Student: The target is IscA, an iron-binding protein of Fe-S cluster assembly, from Actinomycetes.

Target sequence: MLTLTPNASTIVKTIADQSAQESETAQADQVGLRISSEESTPEEFTVATADAPAEGDEVVESEGARVFLSETASTVLADKVLDAQVDEAGAVTFQLGELAE

Starting minibinder, 92 residues: SNKSYFLSFEFEVDFSDEAKNPKKAKKLFKRGRKIARKNLGKKEAKKLIKKIDKYEKKYKKLVKKGEGGKEKLLRRMFADLIKANVAYRNNQ

Predicted structure:
């Protein structure tokens, strides 16, 4: 199961909160960040906001942040750590690392 | 996968609609203030809201002049929103 650092959880939640309130729907509390990859290139990840998990997604919840992992991404990211940072221009950089031991 | 493998990837929130539509931008600024109040302590929220107010004033000036740079301005505002939430979290 993917682990989020405190920074990653806060950043993902803030992105989701901004996106959910923009939609003005009752399902705003289900918005998360979807990480997916294709079987042919399983370590090439695509990241986007999503209103809900897709069929078969693994749902990772951390401190109010929700991450939806496609089946391939779920397998590759098992026992990994997701970290995140934001720069002054508003670009968010996600980083994947190994769990300590 | 490799046990020491380290990947990085970027994500940007798309503010093109808000850059083109002042009514949508107004909603974005309002949401930012709401998030500040919800996620931060009283003092920290007040400080961030003052920054959001300044961004909104600059946005309105760009609209009045018909100038570009609105999307970049909105991304900077969002970066400050995220940084404030991260900083508050890290001090708890």

How does this design sit on it?

Tutor: All structures and changes in binding here are predicted by computation, and none is measured. Residues belong to the binder unless I assign them to the target.

A binder strand and its preceding loop run along the target's strand, with Leu7, Phe9 and Phe11 making backbone hydrogen bonds to target Leu96, Phe94 and Val92. Both phenylalanines rest among hydrophobic side chains. From the fourth helix, Phe78, Leu81, Ile82 and Val86 cover the target helix around its Ile11 and Thr14, while Arg89 forms a salt bridge with target Glu63. The second helix leans against target Gln18.

Student: The first round changes Phe6 to Ser and Asn85 to Arg. What happens?

Tutor: The pair is computed to be favorable. Asn85 only grazes the target, whereas arginine hydrogen-bonds to target Thr14 and forms a salt bridge with target Asp17. Ser6 gives up the ring's contacts but has a backbone hydrogen bond to target Leu96. Arginine's reach and charge plausibly help, though neither substitution is isolated. Both enter the parent sequence, the best design so far, on which each round builds.

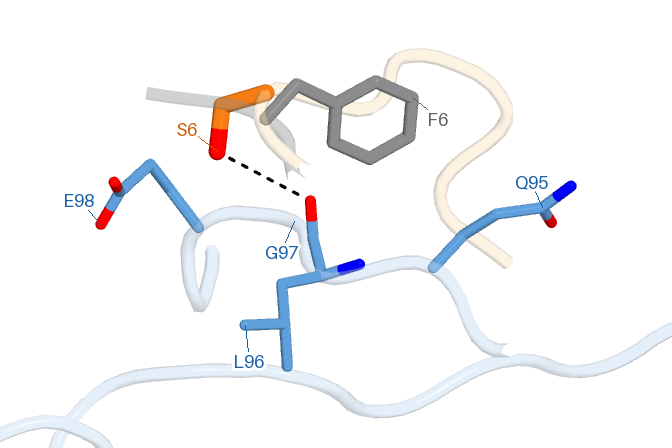
Phe6 to Ser beside target Leu96 and Gly97, with the old side chain gray, the new one orange and target residues blue. Throughout, dashed lines are the polar contacts of just the one model drawn; the text follows the consensus of the predictions, so the two can differ.

Student: What about Ser6 to Phe, Glu10 to Lys, Gly32 to Met and Arg85 to Lys?

Tutor: Predicted affinity is about the same, so the parent sequence stays. Lys85 keeps the hydrogen bond to target Thr14 but loses the salt bridge, while Phe6 adds contact with target Lys80, Leu96 and Gly97. These effects may cancel, or each may be small.

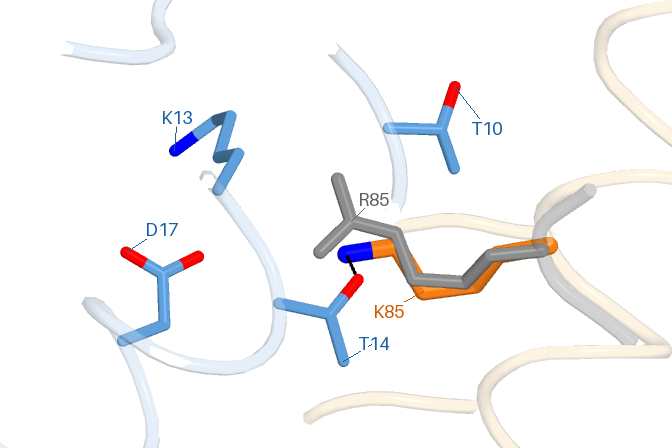
Arg85 to Lys near target Thr14 and Asp17.

Student: And Phe9 to Ala with Arg85 to Ala?

Tutor: That comes out far behind in the prediction. Ala9 loses the ring's contacts with target Phe45, Val47, Phe94 and Leu96, along with its backbone hydrogen bond, and Ala85 loses arginine's polar links. A methyl group probably leaves the hydrophobic pocket unfilled, although the two losses cannot be separated.

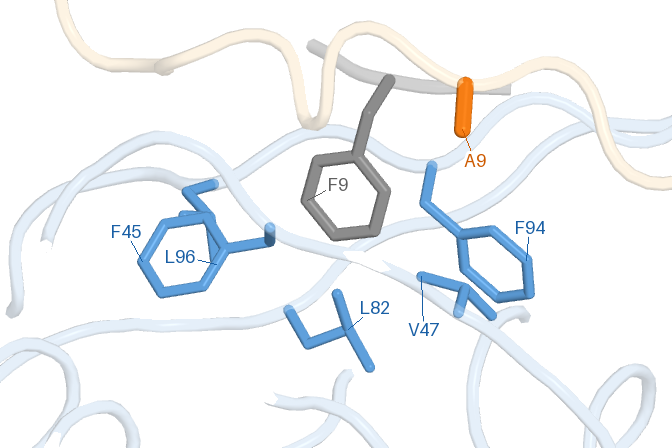
Phe9 to Ala among target Phe45, Val47, Phe94 and Leu96.

Student: How do Ser6 to Phe and Leu7 to Lys fare?

Tutor: They tie with the parent sequence by the score and are not kept. Lys7 trades contact with target Phe45 for a hydrogen bond to the backbone of target Glu43. Its backbone bond to target Leu96 survives, and the extra surface of Phe6 brings no net gain.

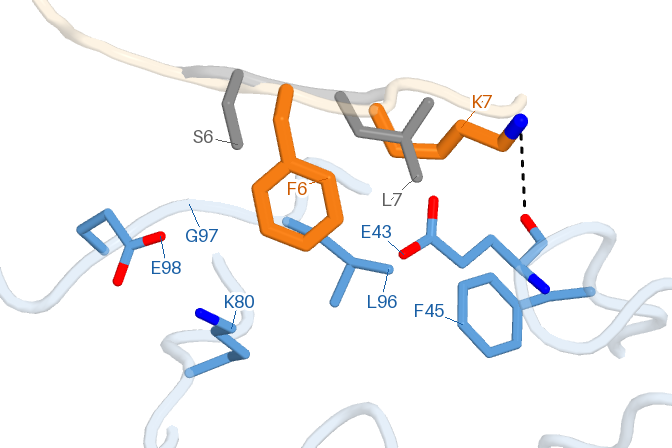
Leu7 to Lys and Ser6 to Phe near target Glu43, Phe45 and Leu96.

Student: What follows from Val86 to Ala and Arg89 to Lys?

Tutor: Predicted affinity is lower. Ala86 no longer rests on target Thr10 and Ile11, and Lys89, though still positive, loses the bridge to target Glu63. The binder shifts, and the backbone bonds at positions 7 and 9 go too, suggesting that this end of the helix helps hold the strand in place.

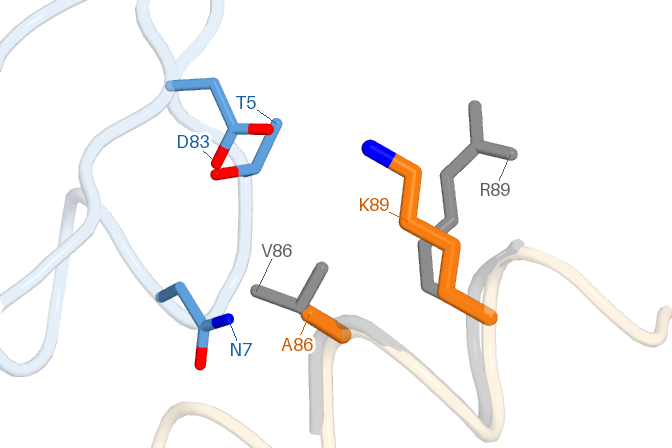
Arg89 to Lys and Val86 to Ala near target Thr5 and Asn7, with the old binder overlaid on the new pose.

Student: And Ser4 to Gln with Ile35 to Lys?

Tutor: The pair is computed to be neutral, so neither is retained. Position 4 remains peripheral. Lys35 loses isoleucine's fit against target Asp17 and Gln18, but Phe15 now meets that glutamine, which may compensate.

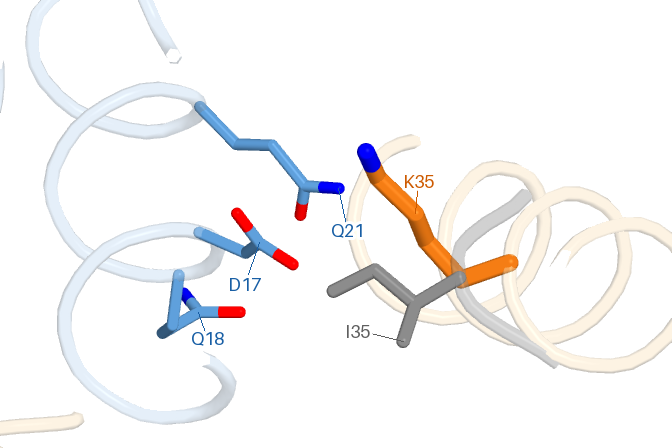
Ile35 to Lys beside target Asp17, Gln18 and Gln21.

Student: What of Leu7 to Val, Glu10 to Tyr, Ile35 to Asn and Arg76 to Tyr?

Tutor: They come out level in the prediction, and the parent sequence stands. Val7 loses target Phe45 but keeps its backbone bond, and Asn35 loosens against the target helix. Tyr10 and Tyr76 pick up target Thr93 and Ala89, respectively, perhaps balancing those losses.

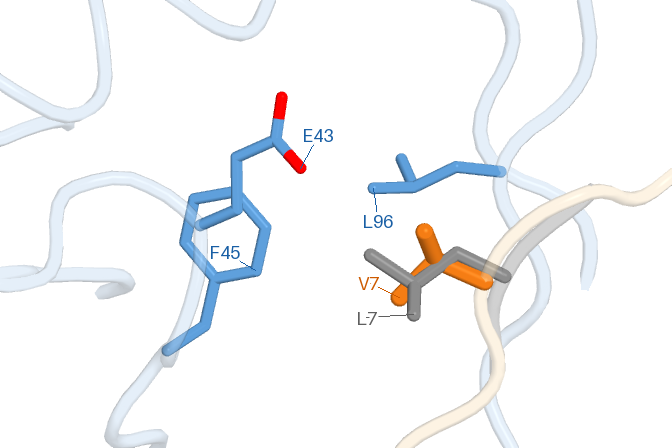
Leu7 to Val near target Phe45 and Leu96.

Student: Next come Leu7 to His and Phe9 to Tyr.

Tutor: This variant is inferior by the score. Both backbone bonds persist, but His7 loses leucine's hydrophobic contacts, and Tyr9 loses target Val47 and Phe94. A hydroxyl is costly to bury without a partner, so tyrosine may suit this pocket poorly.

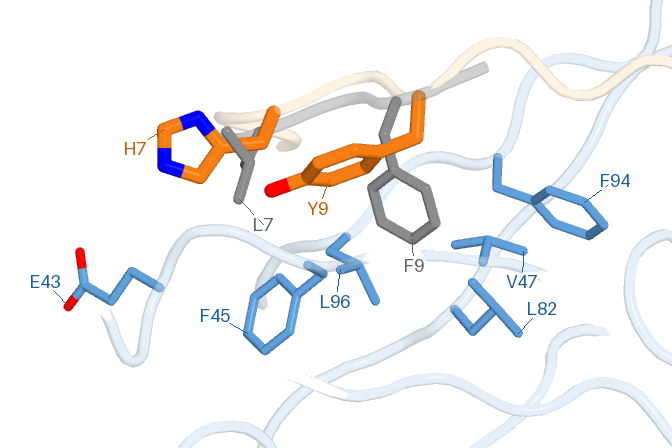
Phe9 to Tyr and Leu7 to His near target Phe45, Val47 and Phe94.

Student: How about Ser8 to Asp, Glu18 to Asp, Leu28 to His and Arg85 to Val?

Tutor: Predicted affinity hardly changes, and nothing is carried forward. Val85 loses the links to target Thr14 and Asp17, Asp8 eases off target Gln95, and His28 adds a hydrogen bond to target Gln18. The Arg85 salt bridge therefore seems dispensable in some combinations.

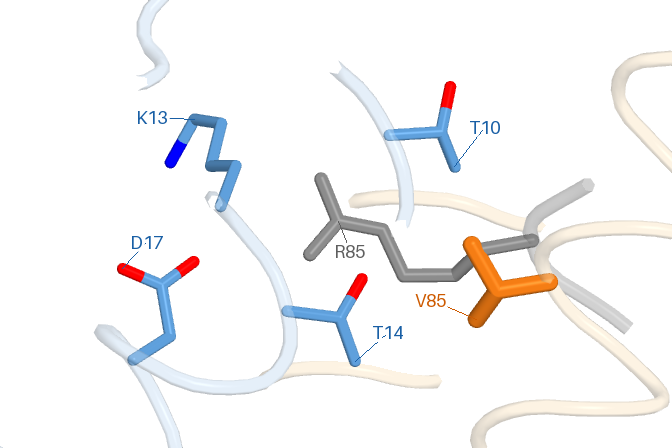
Arg85 to Val near target Thr14 and Asp17.

Student: And Leu28 to Gln with Ile82 to Trp?

Tutor: That is computed to be strongly unfavorable. Gln28 hydrogen-bonds to target Gln18, and Trp82 reaches target Thr10 and Gln85. However, positions 81 and 82 both lose target Thr14, and Phe9 loses target Phe45. The bulky indole may disturb a close fit despite finding new neighbors.

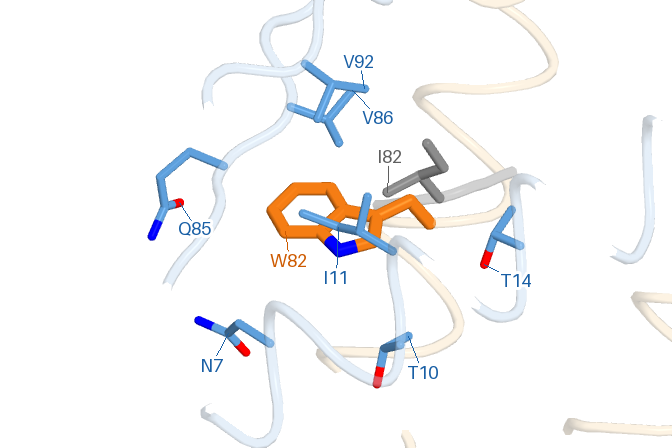
Ile82 to Trp among target Thr10, Ile11, Thr14 and Val86.

Student: What do Ser4 to Pro, Leu7 to Asn, Glu10 to Thr and Arg75 to Lys do?

Tutor: They come out ahead in the prediction, and all four join the parent sequence. Thr10 settles against target Thr93, which glutamate only brushes. Asn7 keeps the backbone bond without leucine's hydrophobic contacts, while Pro4 and Lys75 have little or no contact. Threonine's branched side chain favors strands and may support the pairing, but its share is uncertain.

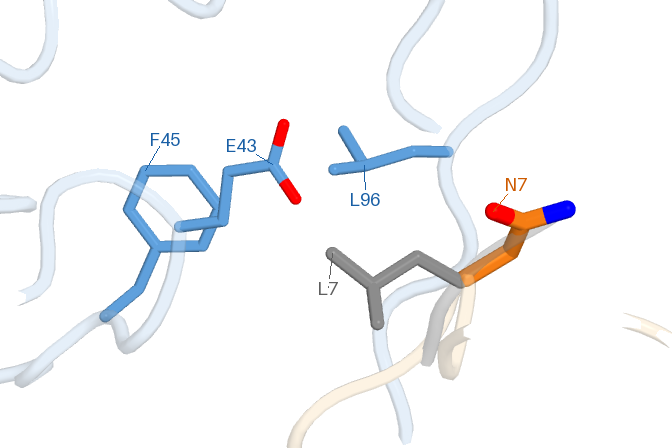
Leu7 to Asn near target Phe45 and Leu96.

Student: From there, what about Phe9 to Trp, Glu12 to Arg, Leu28 to Gln and Arg89 to Thr?

Tutor: Predicted affinity is much lower. Trp9 lacks phenylalanine's contacts with target Ile35 and Phe45, and Thr89 loses target Pro6 and the bridge to target Glu63. Gln28 turns from target Gln18 to target Glu22, and the whole binder shifts. An oversized ring and a lost charge pair are both plausible causes.

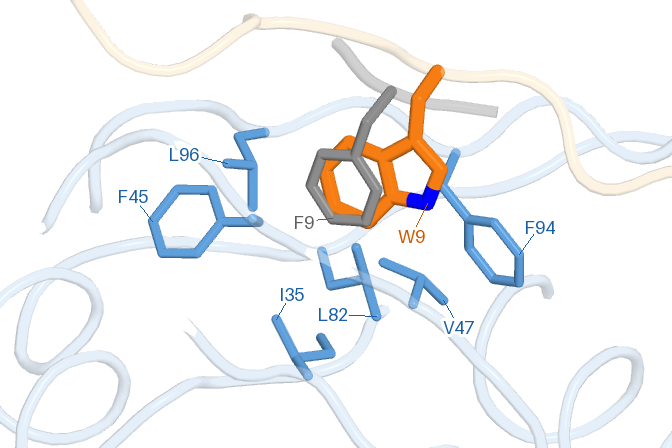
Phe9 to Trp among target Ile35, Phe45, Val47 and Phe94.

Student: And Phe9 to Tyr with Thr10 to Arg?

Tutor: The pair comes out behind in the prediction. Tyr9 hydrogen-bonds to the backbone of target Glu43 but leaves target Ile35, Val47, Leu82 and Phe94. Arg10 exchanges target Thr93 for target Ala91. The new polar bond seems a poor trade for burying the ring.

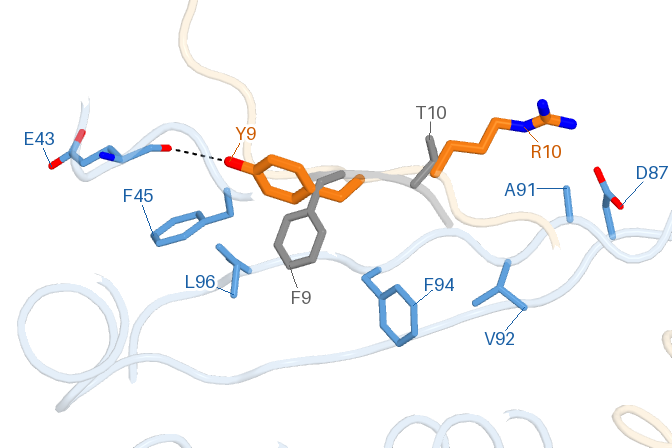
Phe9 to Tyr and Thr10 to Arg near target Glu43, Phe45 and Ala91.

Student: What happens with Ile35 to Leu and Lys75 to Tyr?

Tutor: By the score, the result is inferior. Leu35 keeps target Asp17 but loses target Gln18, whose hydrogen bonds with Leu28 and Arg31 also disappear. Tyr75 stays marginal. Since earlier substitutions at 35 shed contacts without a net penalty, the contacts do not clearly explain this.

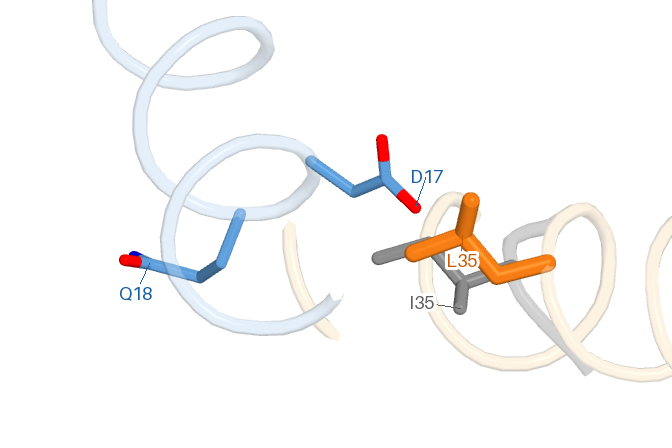
Ile35 to Leu beside target Asp17 and Gln18.

Student: How do Asn7 to Tyr and Arg85 to Tyr compare?

Tutor: They fall far behind the parent sequence in the prediction. Tyr7 adds contact with target Leu96, but Tyr85 lies against target Thr10, abandoning target Thr14 and Asp17, and Arg89 loses target Pro6. Given the tolerated valine at 85, the missing bridge is unlikely to explain everything, and ring bulk may contribute.

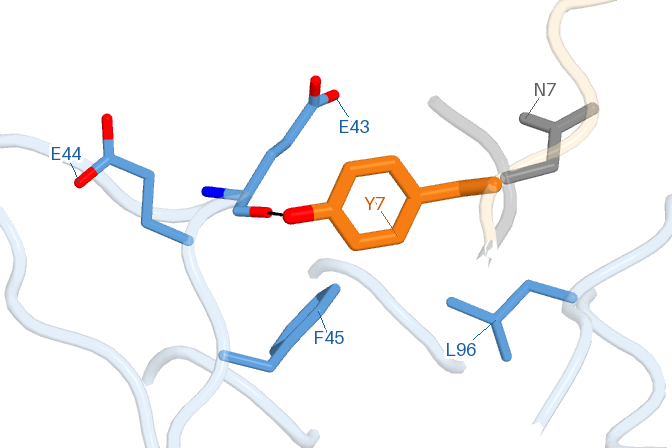
Asn7 to Tyr near target Phe45 and Leu96.

Student: And Phe15 to Thr with Arg85 to Glu?

Tutor: These are computed to be unfavorable. Thr15 gives up only a faint contact with target Gln18. Glu85 still hydrogen-bonds to target Thr14 but cannot form a salt bridge with target Asp17, and a negative charge may be unwelcome near that acid.

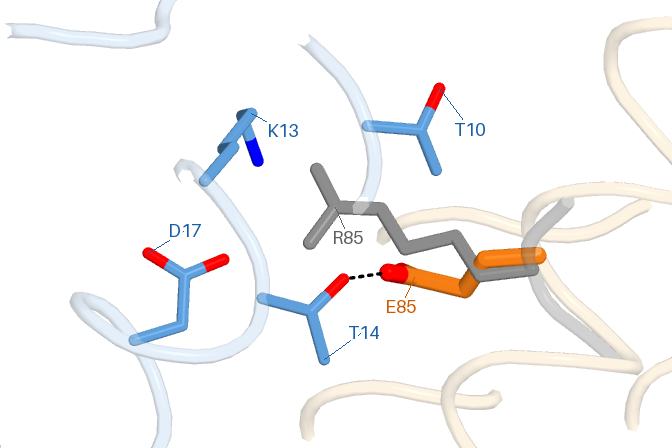
Arg85 to Glu near target Lys13, Thr14 and Asp17.

Student: What about Phe11 to Tyr and Arg31 to Ser?

Tutor: Predicted affinity is higher, and both enter the parent sequence. Tyr11 retains target Ile15 and Val47 and the backbone bond to target Val92, while losing target Leu33, Ala48 and Phe94. Ser31 hydrogen-bonds to the side chain of target Gln18, whereas arginine bonds to its backbone. A small polar residue may fit better there, but the contacts give no clear account of the gain.

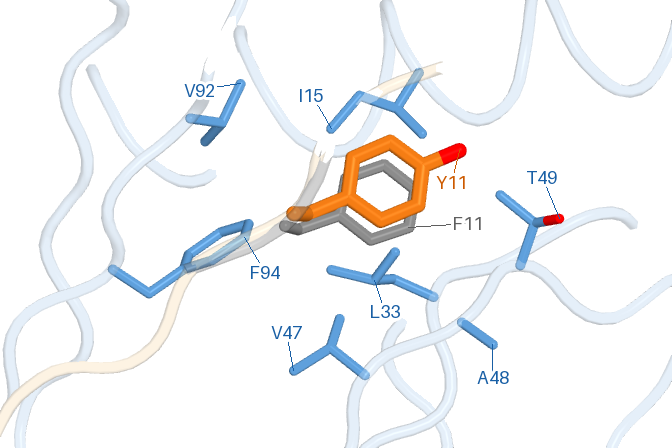
Phe11 to Tyr among target Ile15, Leu33, Val47 and Val92.

Student: Then Ser31 to Gln and Phe78 to Trp?

Tutor: That variant is inferior by the score. Gln31 loses the hydrogen bond to target Gln18, while Trp78 meets target Thr14, Ile15 and Gln18 just as phenylalanine does. Arg85 also sits close to the like-charged target Lys13. The lost bond, added bulk or repulsion could each contribute.

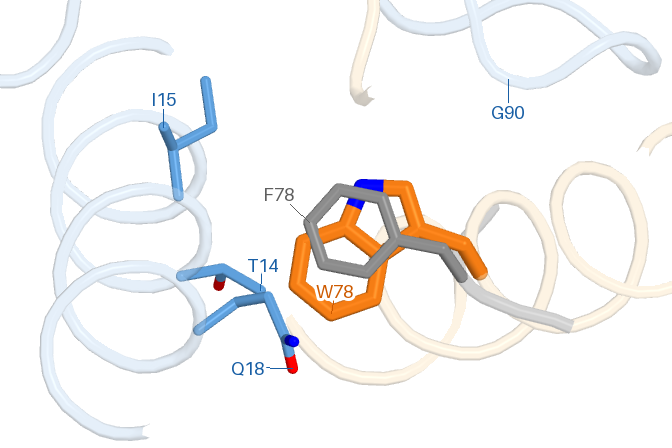
Phe78 to Trp against target Thr14, Ile15 and Gln18.

Student: And Ser6 to Phe, Asn7 to Gln, Glu12 to Met and Lys75 to Arg?

Tutor: The set is computed to be unfavorable. Phe6 and Gln7 add contacts around target Leu96, while positions 12 and 75 keep their neighbors. Gln7 also reaches target Phe45 as Phe9 loses both that residue and target Ile35, so the loop may gain at the pocket's expense.

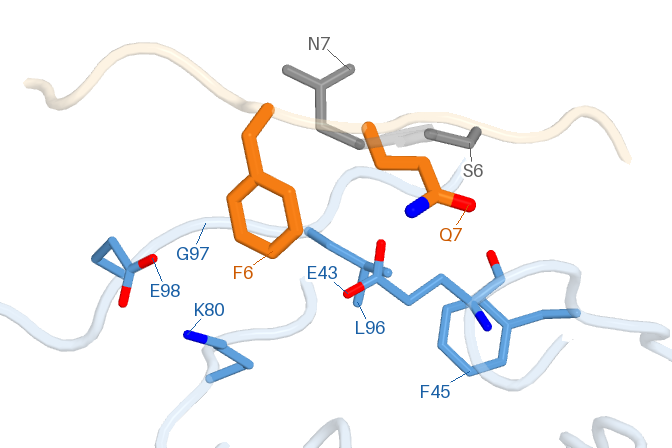
Asn7 to Gln and Ser6 to Phe near target Phe45, Lys80 and Leu96.

Student: Which design is best overall?

Tutor: The parent sequence from round seventeen, whose predicted affinity is far higher than the starting design's and whose interface is modelled with confidence. It carries Pro4, Ser6, Asn7, Thr10, Tyr11, Ser31, Lys75 and Arg85.

Final sequence: SNKPYSNSFTYEVDFSDEAKNPKKAKKLFKSGRKIARKNLGKKEAKKLIKKIDKYEKKYKKLVKKGEGGKEKLLKRMFADLIKARVAYRNNQ

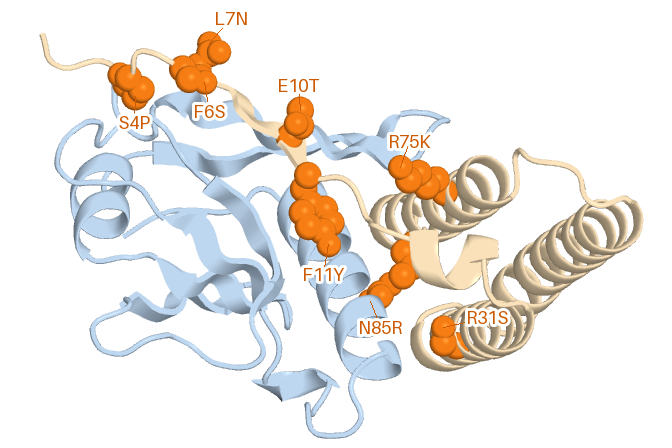
The final complex, with the target pale blue, the binder pale orange and side chains that differ from the start as orange spheres.

Student: So what does this target want from a binder?

Tutor: The predictions favor a backbone paired with target Val92, Phe94 and Leu96, with phenylalanine at 9 filling the hydrophobic pocket. Threonine suits position 10, tyrosine suits 11, and 7 accepts varied side chains. Against the target helix, they favor the hydrophobic Phe78, Leu81, Ile82 and Val86, with a small hydrogen-bonding residue at 31. Arg89 pairs with target Glu63 and Arg85 with target Asp17, though the latter bridge appears more replaceable.

They disfavor variants that replace Phe9, put tryptophan at 78 or 82, shrink Val86, give up Arg89, or place glutamate or tyrosine at 85. Because the substitutions come in groups, each of these preferences is an inference, but together they favor preserving the central hydrophobic fit over adding contacts at its edges.